# Fitting a Nanobody to a Greasy, Charged Surface

The target, a DUF222 domain-containing protein from Geodermatophilaceae, offered a mostly helical site where leucines lay beside arginines and glutamates. A binder had to cover the nonpolar patches without burying charges unpartnered. All structures and effects of mutations described here came from computer prediction, not experiment.

Target: MTTLPADLLPEIDRRITAAHSALGTARTGFTEYPTGEALTECETAEATLNELLELRFALTRGVGGAHSRALARARAA

Starting nanobody: QVQLQESGGGLVQAGGSLRLSCKASGIISDDDMLTWYRQAPGKERELVALIIPGDLTATVDSVKGRFTISRDNVQNTVYLEMNNLKPEDTAVYYCNALIDSTPRSYWGQGTQVTVSS

Predicted complex (target, then binder):
Amino acid sequence: MTTLPADLLPEIDRRITAAHSALGTARTGFTEYPTGEALTECETAEATLNELLELRFALTRGVGGAHSRALARARAA
Amino acid sequence: QVQLQESGGGLVQAGGSLRLSCKASGIISDDDMLTWYRQAPGKERELVALIIPGDLTATVDSVKGRFTISRDNVQNTVYLEMNNLKPEDTAVYYCNALIDSTPRSYWGQGTQVTVSS
Repeated sequence: MTTLPADLLPEIDRRITAAHSALGTARTGFTEYPTGEALTECETAEATLNELLELRFALTRGVGGAHSRALARARAA
Repeated sequence: QVQLQESGGGLVQAGGSLRLSCKASGIISDDDMLTWYRQAPGKERELVALIIPGDLTATVDSVKGRFTISRDNVQNTVYLEMNNLKPEDTAVYYCNALIDSTPRSYWGQGTQVTVSS
């Protein structure tokens, strides 16, 4: 139950969209030239996206309790 | 490549204040997202506060009204002002910078904050 500045979540979501696009670009590059450097680009892009998603989740405190429980159960498995 | 170094941690009595600093080796622009996290022993790392373009900030509920994030782009430094500290604030505090142009995130090594009762 946090009141966030009106522009905060839209800005976070813009960065999530950019990170998701960067991951797609990295995956296409790895598919075309599967080098160690291309793999590292995929891993870096994936980590950035996952960090942003986790940050967004923390800011919204896992709204939707059933969904949050399912996510926690999956992490424990 | 950006390297981050936190400082300003230490031992403080409950009710006290500390100001953490995170100095970046590279230039931090207004477009970058800067975040403080903390990790207590045996717990997962958790978000504390963030600042994004337009100096928009957020803090988690447990520190709301007590902690303030800010930045100084001339000095390439991010701050966390911590007031009315409580024993449950005891943790290693980490700063993170997500550089908009790369887009990669970078982590500092952390600074210990210990709040005695």

Numbering runs sequentially along each chain, without an antibody scheme. Every mutation was in the binder, made on the best design so far.

## The leucine patch and its polar border

The first trial, Leu50Ile/Ser105Arg, was predicted to bind worse. In the starting design, CDR2's Leu50 lay against the target's Leu8 and Leu59, while CDR3's Ser105 hydrogen-bonded to target Glu51. The variant could not be placed reliably, leaving each mutation's role unclear.

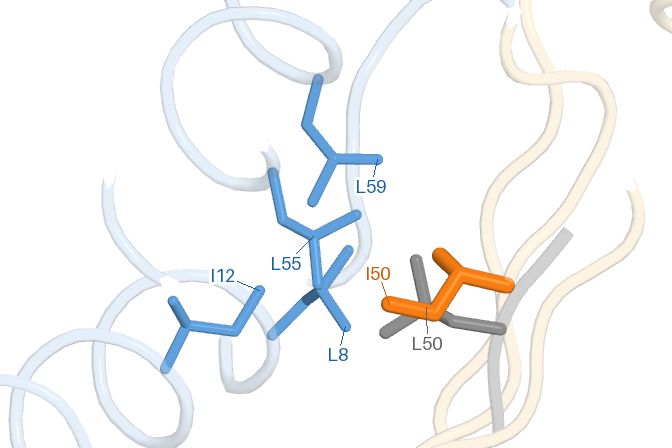
Leu50Ile near Leu8, Leu55 and Leu59, with the old side chain gray, the new one orange and target residues blue. The close-ups each come from a single predicted structure, whose polar contacts are dashed; a bond that most other predictions lack is treated as absent in the text.

Met33Ile/Leu50Glu was predicted to bind much worse, again without a dependable model. CDR1's Met33 had covered target Ile12 and Arg15. Burying glutamate among leucines would plausibly be costly, though shortening residue 33 could also have mattered.

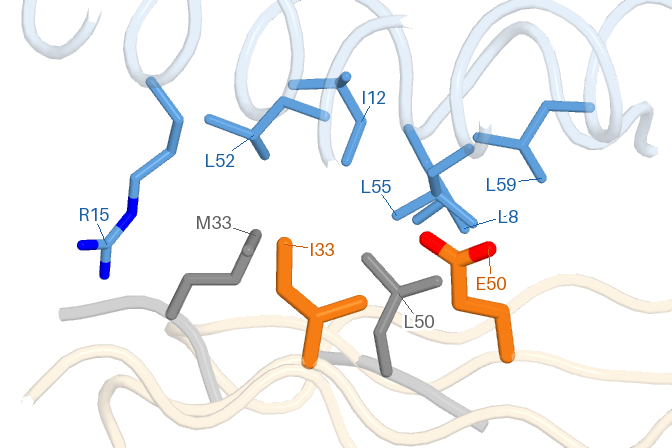
Met33Ile/Leu50Glu near the target's Leu8, Ile12, Arg15 and Leu59.

Asp32Val/Leu98Ala left predicted binding about the same. Residue 32 only grazed target Arg15 in either form. CDR3's Leu98 had rested on target Arg15 and Leu52, whereas alanine made just a backbone hydrogen bond to Arg15, suggesting that the leucine's bulk was dispensable.

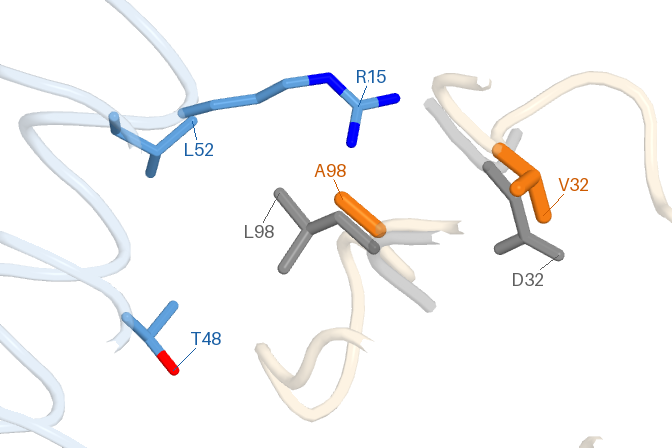
Asp32Val/Leu98Ala with the target's Arg15, Thr48 and Leu52.

With Ser105Trp, the nanobody was predicted to bind worse. Tryptophan spread over target Thr48, Glu51 and Leu52 and hydrogen-bonded to Thr48's backbone. However, serine's bond to Glu51 disappeared, as did binder Asp100's salt bridge to target Arg14. The extra coverage apparently did not repay those losses.

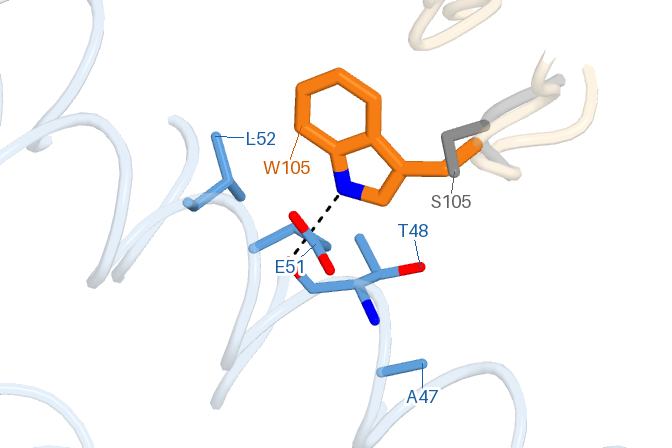
Ser105Trp against the target's Thr48, Glu51 and Leu52.

Leu56Trp/Asn96Asp was predicted to bind far worse, and its position on the target was uncertain. Binder Leu56 had touched target Asp7, and Asn96 had just reached target Glu51. Either a crowding ring or a carboxylate repelled by Glu51 could have been responsible.

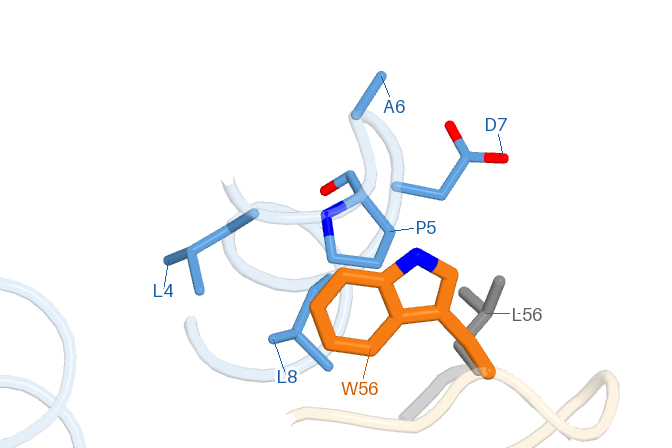
Leu56Trp, laid onto the earlier pose, near the target's Pro5, Asp7 and Leu8.

Predicted binding was essentially unchanged by Leu50Val/Leu98Val. Val50 kept target Leu59 and traded Leu8 for Leu55, while Val98 only brushed Leu98's former partners. Both positions seemed to tolerate a smaller nonpolar side chain. The starting design remained the best so far.

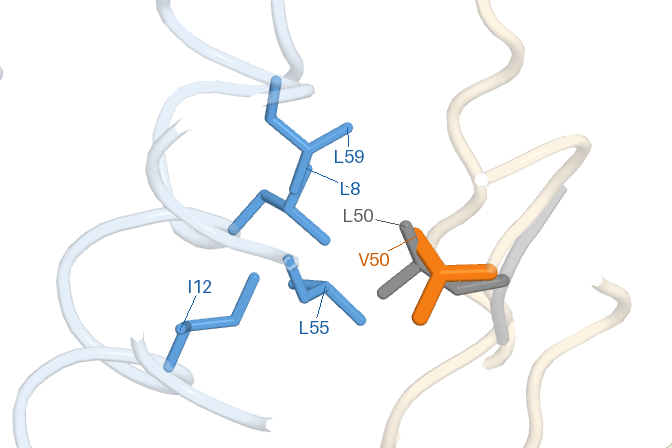
Leu50Val among the target's Leu8, Ile12, Leu55 and Leu59.

## The target's N-terminus and the CDR3 contacts

Ala58Leu/Leu98Asn was predicted to bind better and became the best design so far. Binder Ala58 had scarcely reached the target, but leucine settled against its Thr2, Leu8 and Leu59. Asn98 replaced nonpolar packing with side-chain and backbone hydrogen bonds to target Arg15, although binder Asp100 lost its salt bridge to that arginine. Both mutations suited their surroundings, and this trial could not divide the credit.

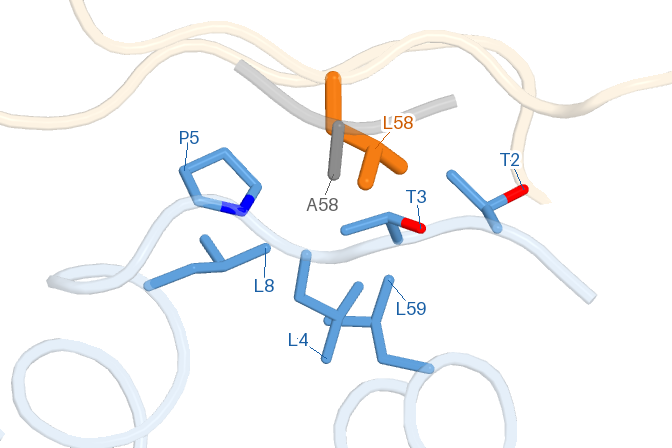
Ala58Leu beside the target's Thr2, Leu4, Leu8 and Leu59.

Ser105Asn, too, was predicted to bind better, and it was carried forward. Like serine in the preceding design, asparagine touched target Thr48, bonded to it through the backbone and hydrogen-bonded to Glu51, so local contacts did not explain the gain. Elsewhere, binder Pro103 regained target Ala22, and Asp100 no longer sat close to the like-charged target Glu11, which may have helped.

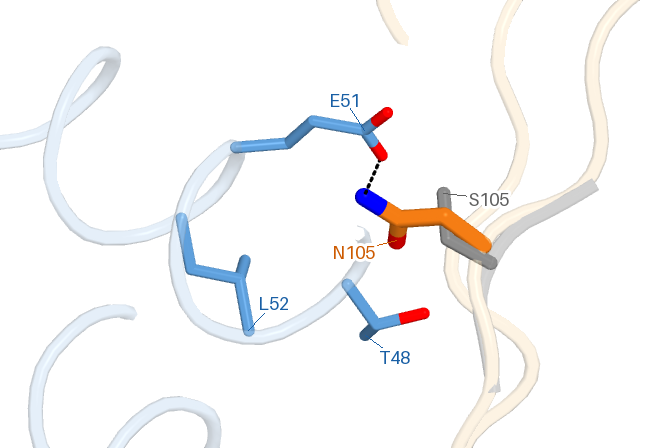
Ser105Asn near the target's Thr48, Glu51 and Leu52.

Leu50Met/Asp100Tyr was predicted to bind much worse and gave no trustworthy complex. Tyrosine removed the charge that had paired with target Arg14, a plausible cause, but a flexible methionine might also have fitted the leucine patch poorly.

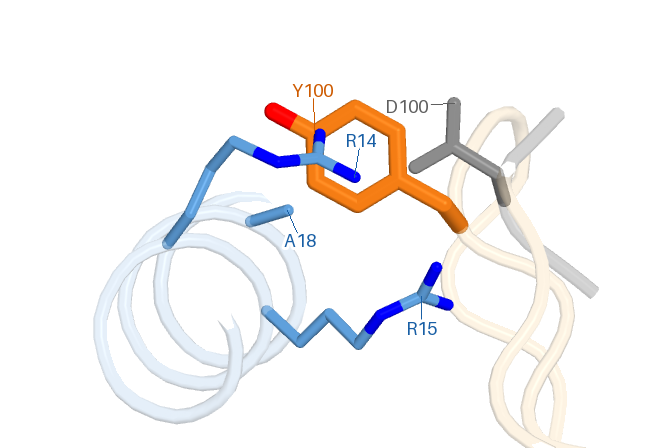
Asp100Tyr, laid onto the earlier pose, near the target's Arg14, Arg15 and Ala18.

The Arg104His variant was predicted to bind worse. Arginine had formed a salt bridge with target Glu41 and rested on Thr44. Histidine touched both, plus Ala45, but offered Glu41 only a hydrogen bond. Being shorter and mostly neutral, it was probably the poorer partner for a carboxylate.

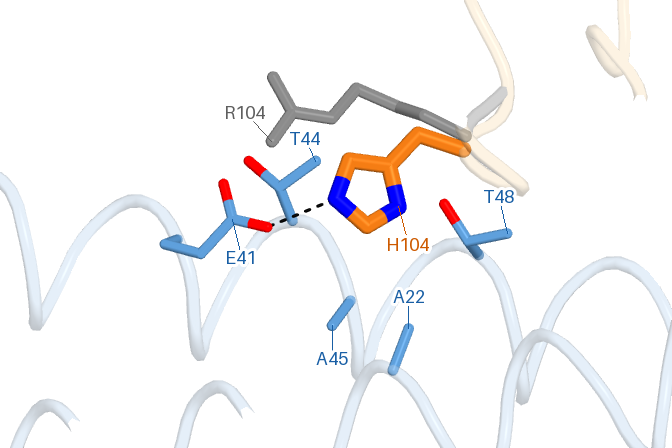
Arg104His with the target's Glu41, Thr44 and Ala45.

Leu58Ala/Asn105Asp was predicted to bind far worse, with no reliable placement. Alanine withdrew the bulk that had met target Met1, Leu8 and Leu59. Aspartate put a negative charge where an amide had bonded to target Glu51. Either could have hurt.

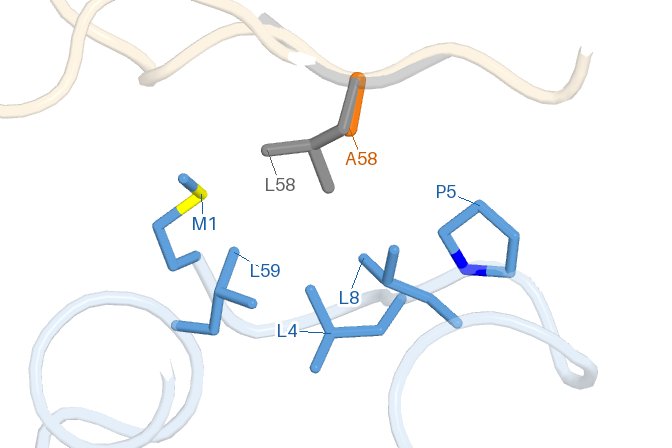
Leu58Ala, laid onto the earlier pose, near the target's Met1, Leu8 and Leu59.

## Around Leu8, Glu11 and Arg15

A design carrying Ile52Phe/Leu56Tyr was predicted to bind much worse. Phe52 retained isoleucine's contacts with target Leu8 and Glu11 and added Ile12. Tyr56 left target Pro5 and Asp7 for Leu8, which binder Leu50 no longer touched. The two rings may have crowded a surface better fitted by aliphatic side chains.

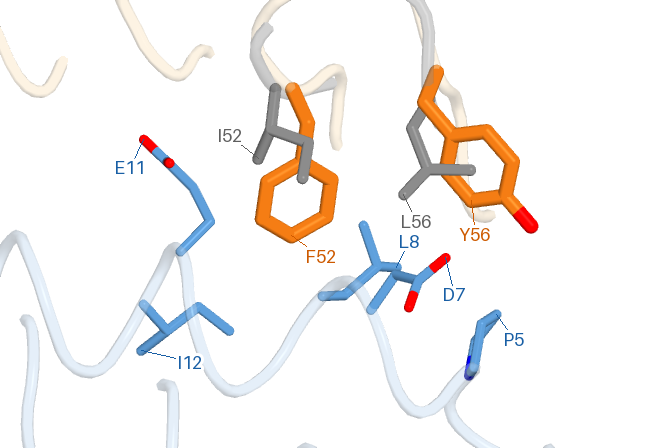
Ile52Phe/Leu56Tyr around the target's Pro5, Asp7, Leu8, Glu11 and Ile12.

Pro53Leu/Asn105Tyr was likewise predicted to bind far worse, and no convincing complex emerged. Binder Pro53 had lain against target Glu11 and may have stiffened CDR2. Tyrosine at 105 recalled the earlier tryptophan, but its effect could not be separated from the proline's loss.

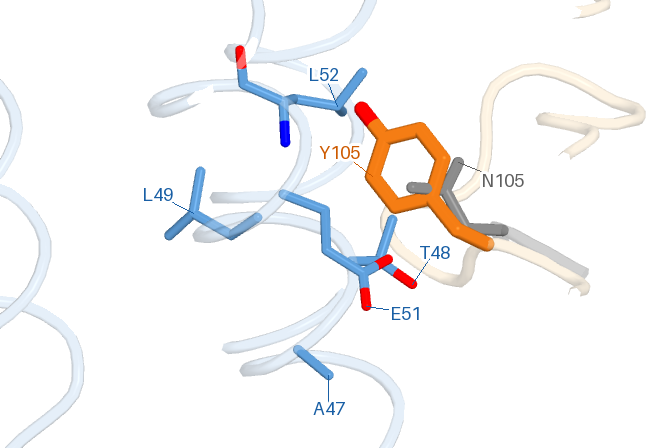
Asn105Tyr, laid onto the earlier pose, near the target's Thr48, Glu51 and Leu52.

Leu50Ile/Pro103Ala was predicted to bind better, and both mutations were kept. Ile50 added target Leu55 to Leu8 and Leu59. Ala103 held target Ala18 but released Ala22, while neighboring Arg104 gained a hydrogen bond to target Thr44. Fuller packing or a more pliable CDR3 could have contributed. Leu50Ile had also appeared in the first trial, so its value could not be read from that pairing alone.

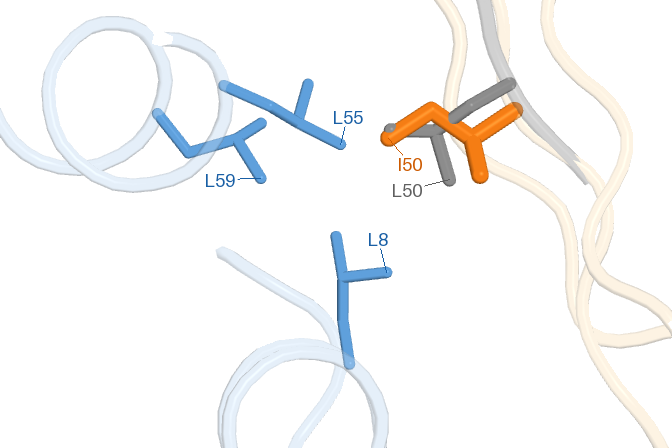
Leu50Ile against the target's Leu8, Leu55 and Leu59.

Ile52Gly alone was predicted to bind much worse, leaving the binding geometry uncertain. Glycine removed the side chain covering target Leu8 and Glu11 and probably loosened the loop as well.

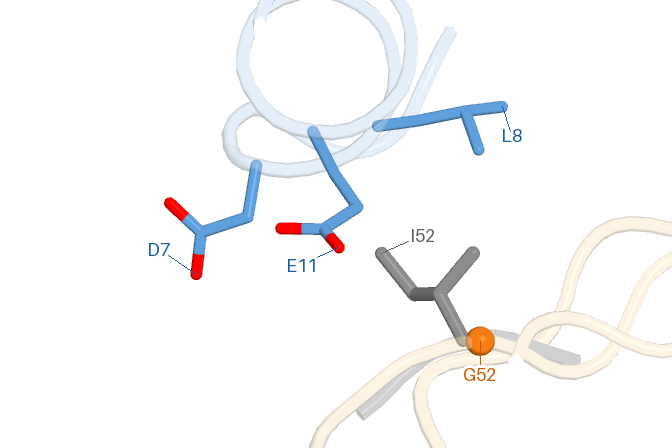
Ile52Gly, laid onto the earlier pose, near the target's Asp7, Leu8 and Glu11.

With Asn98Ile, the design was predicted to bind far worse. Isoleucine touched target Leu52 but abandoned asparagine's hydrogen bonds to Arg15. Binder Asp100 recovered its salt bridge to Arg15, yet Arg104 and Asn105 lost their bonds to target Thr44 and Glu51. Nonpolar residues at 98 had seemed interchangeable earlier, but in this design asparagine apparently helped align CDR3.

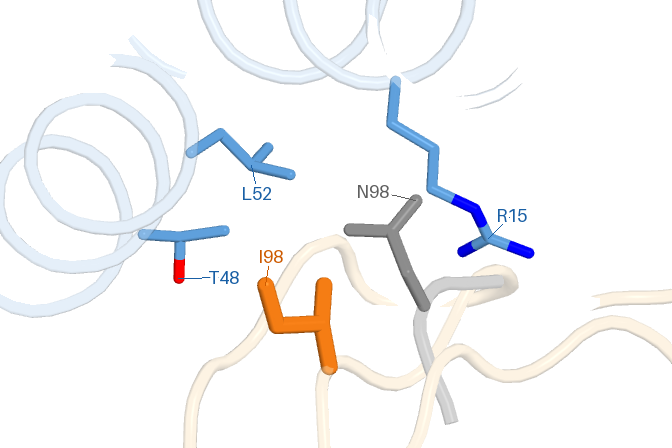
Asn98Ile near the target's Arg15, Thr48 and Leu52.

## The whole interface

The best design overall carried Leu50Ile/Ala58Leu/Leu98Asn/Pro103Ala/Ser105Asn. It was predicted to bind far better than the start, with a confidently modelled interface.

Final nanobody: QVQLQESGGGLVQAGGSLRLSCKASGIISDDDMLTWYRQAPGKERELVAIIIPGDLTLTVDSVKGRFTISRDNVQNTVYLEMNNLKPEDTAVYYCNANIDSTARNYWGQGTQVTVSS

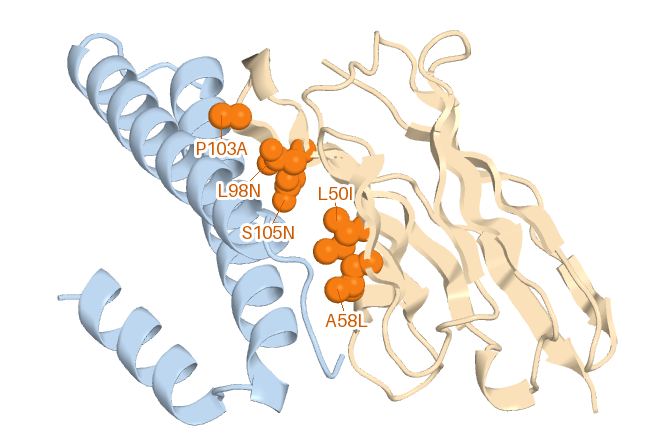
The final complex, with the target pale blue, the binder pale orange and side chains differing from the start as orange spheres.

The predictions favored medium-sized aliphatic side chains over the target's Leu4, Leu8, Leu55 and Leu59, supplied by binder Leu47, Ile50, Ile52 and Leu58. Along the polar border, they favored a specific partner for each charge: binder Asn98 for target Arg15, Asp100 for Arg14, Arg104 for Glu41, and the small, neutral Asn105 for Glu51.

Single mutations argued against glycine at 52, isoleucine at 98, histidine at 104 and tryptophan at 105. Paired mutations cautioned, less directly, against aromatic rings at 52 and 56, losing the charge at 100, and carboxylates facing the leucines or Glu51. Overall, the predictions favored a snug nonpolar fit with intact polar pairings over simply touching more of the target.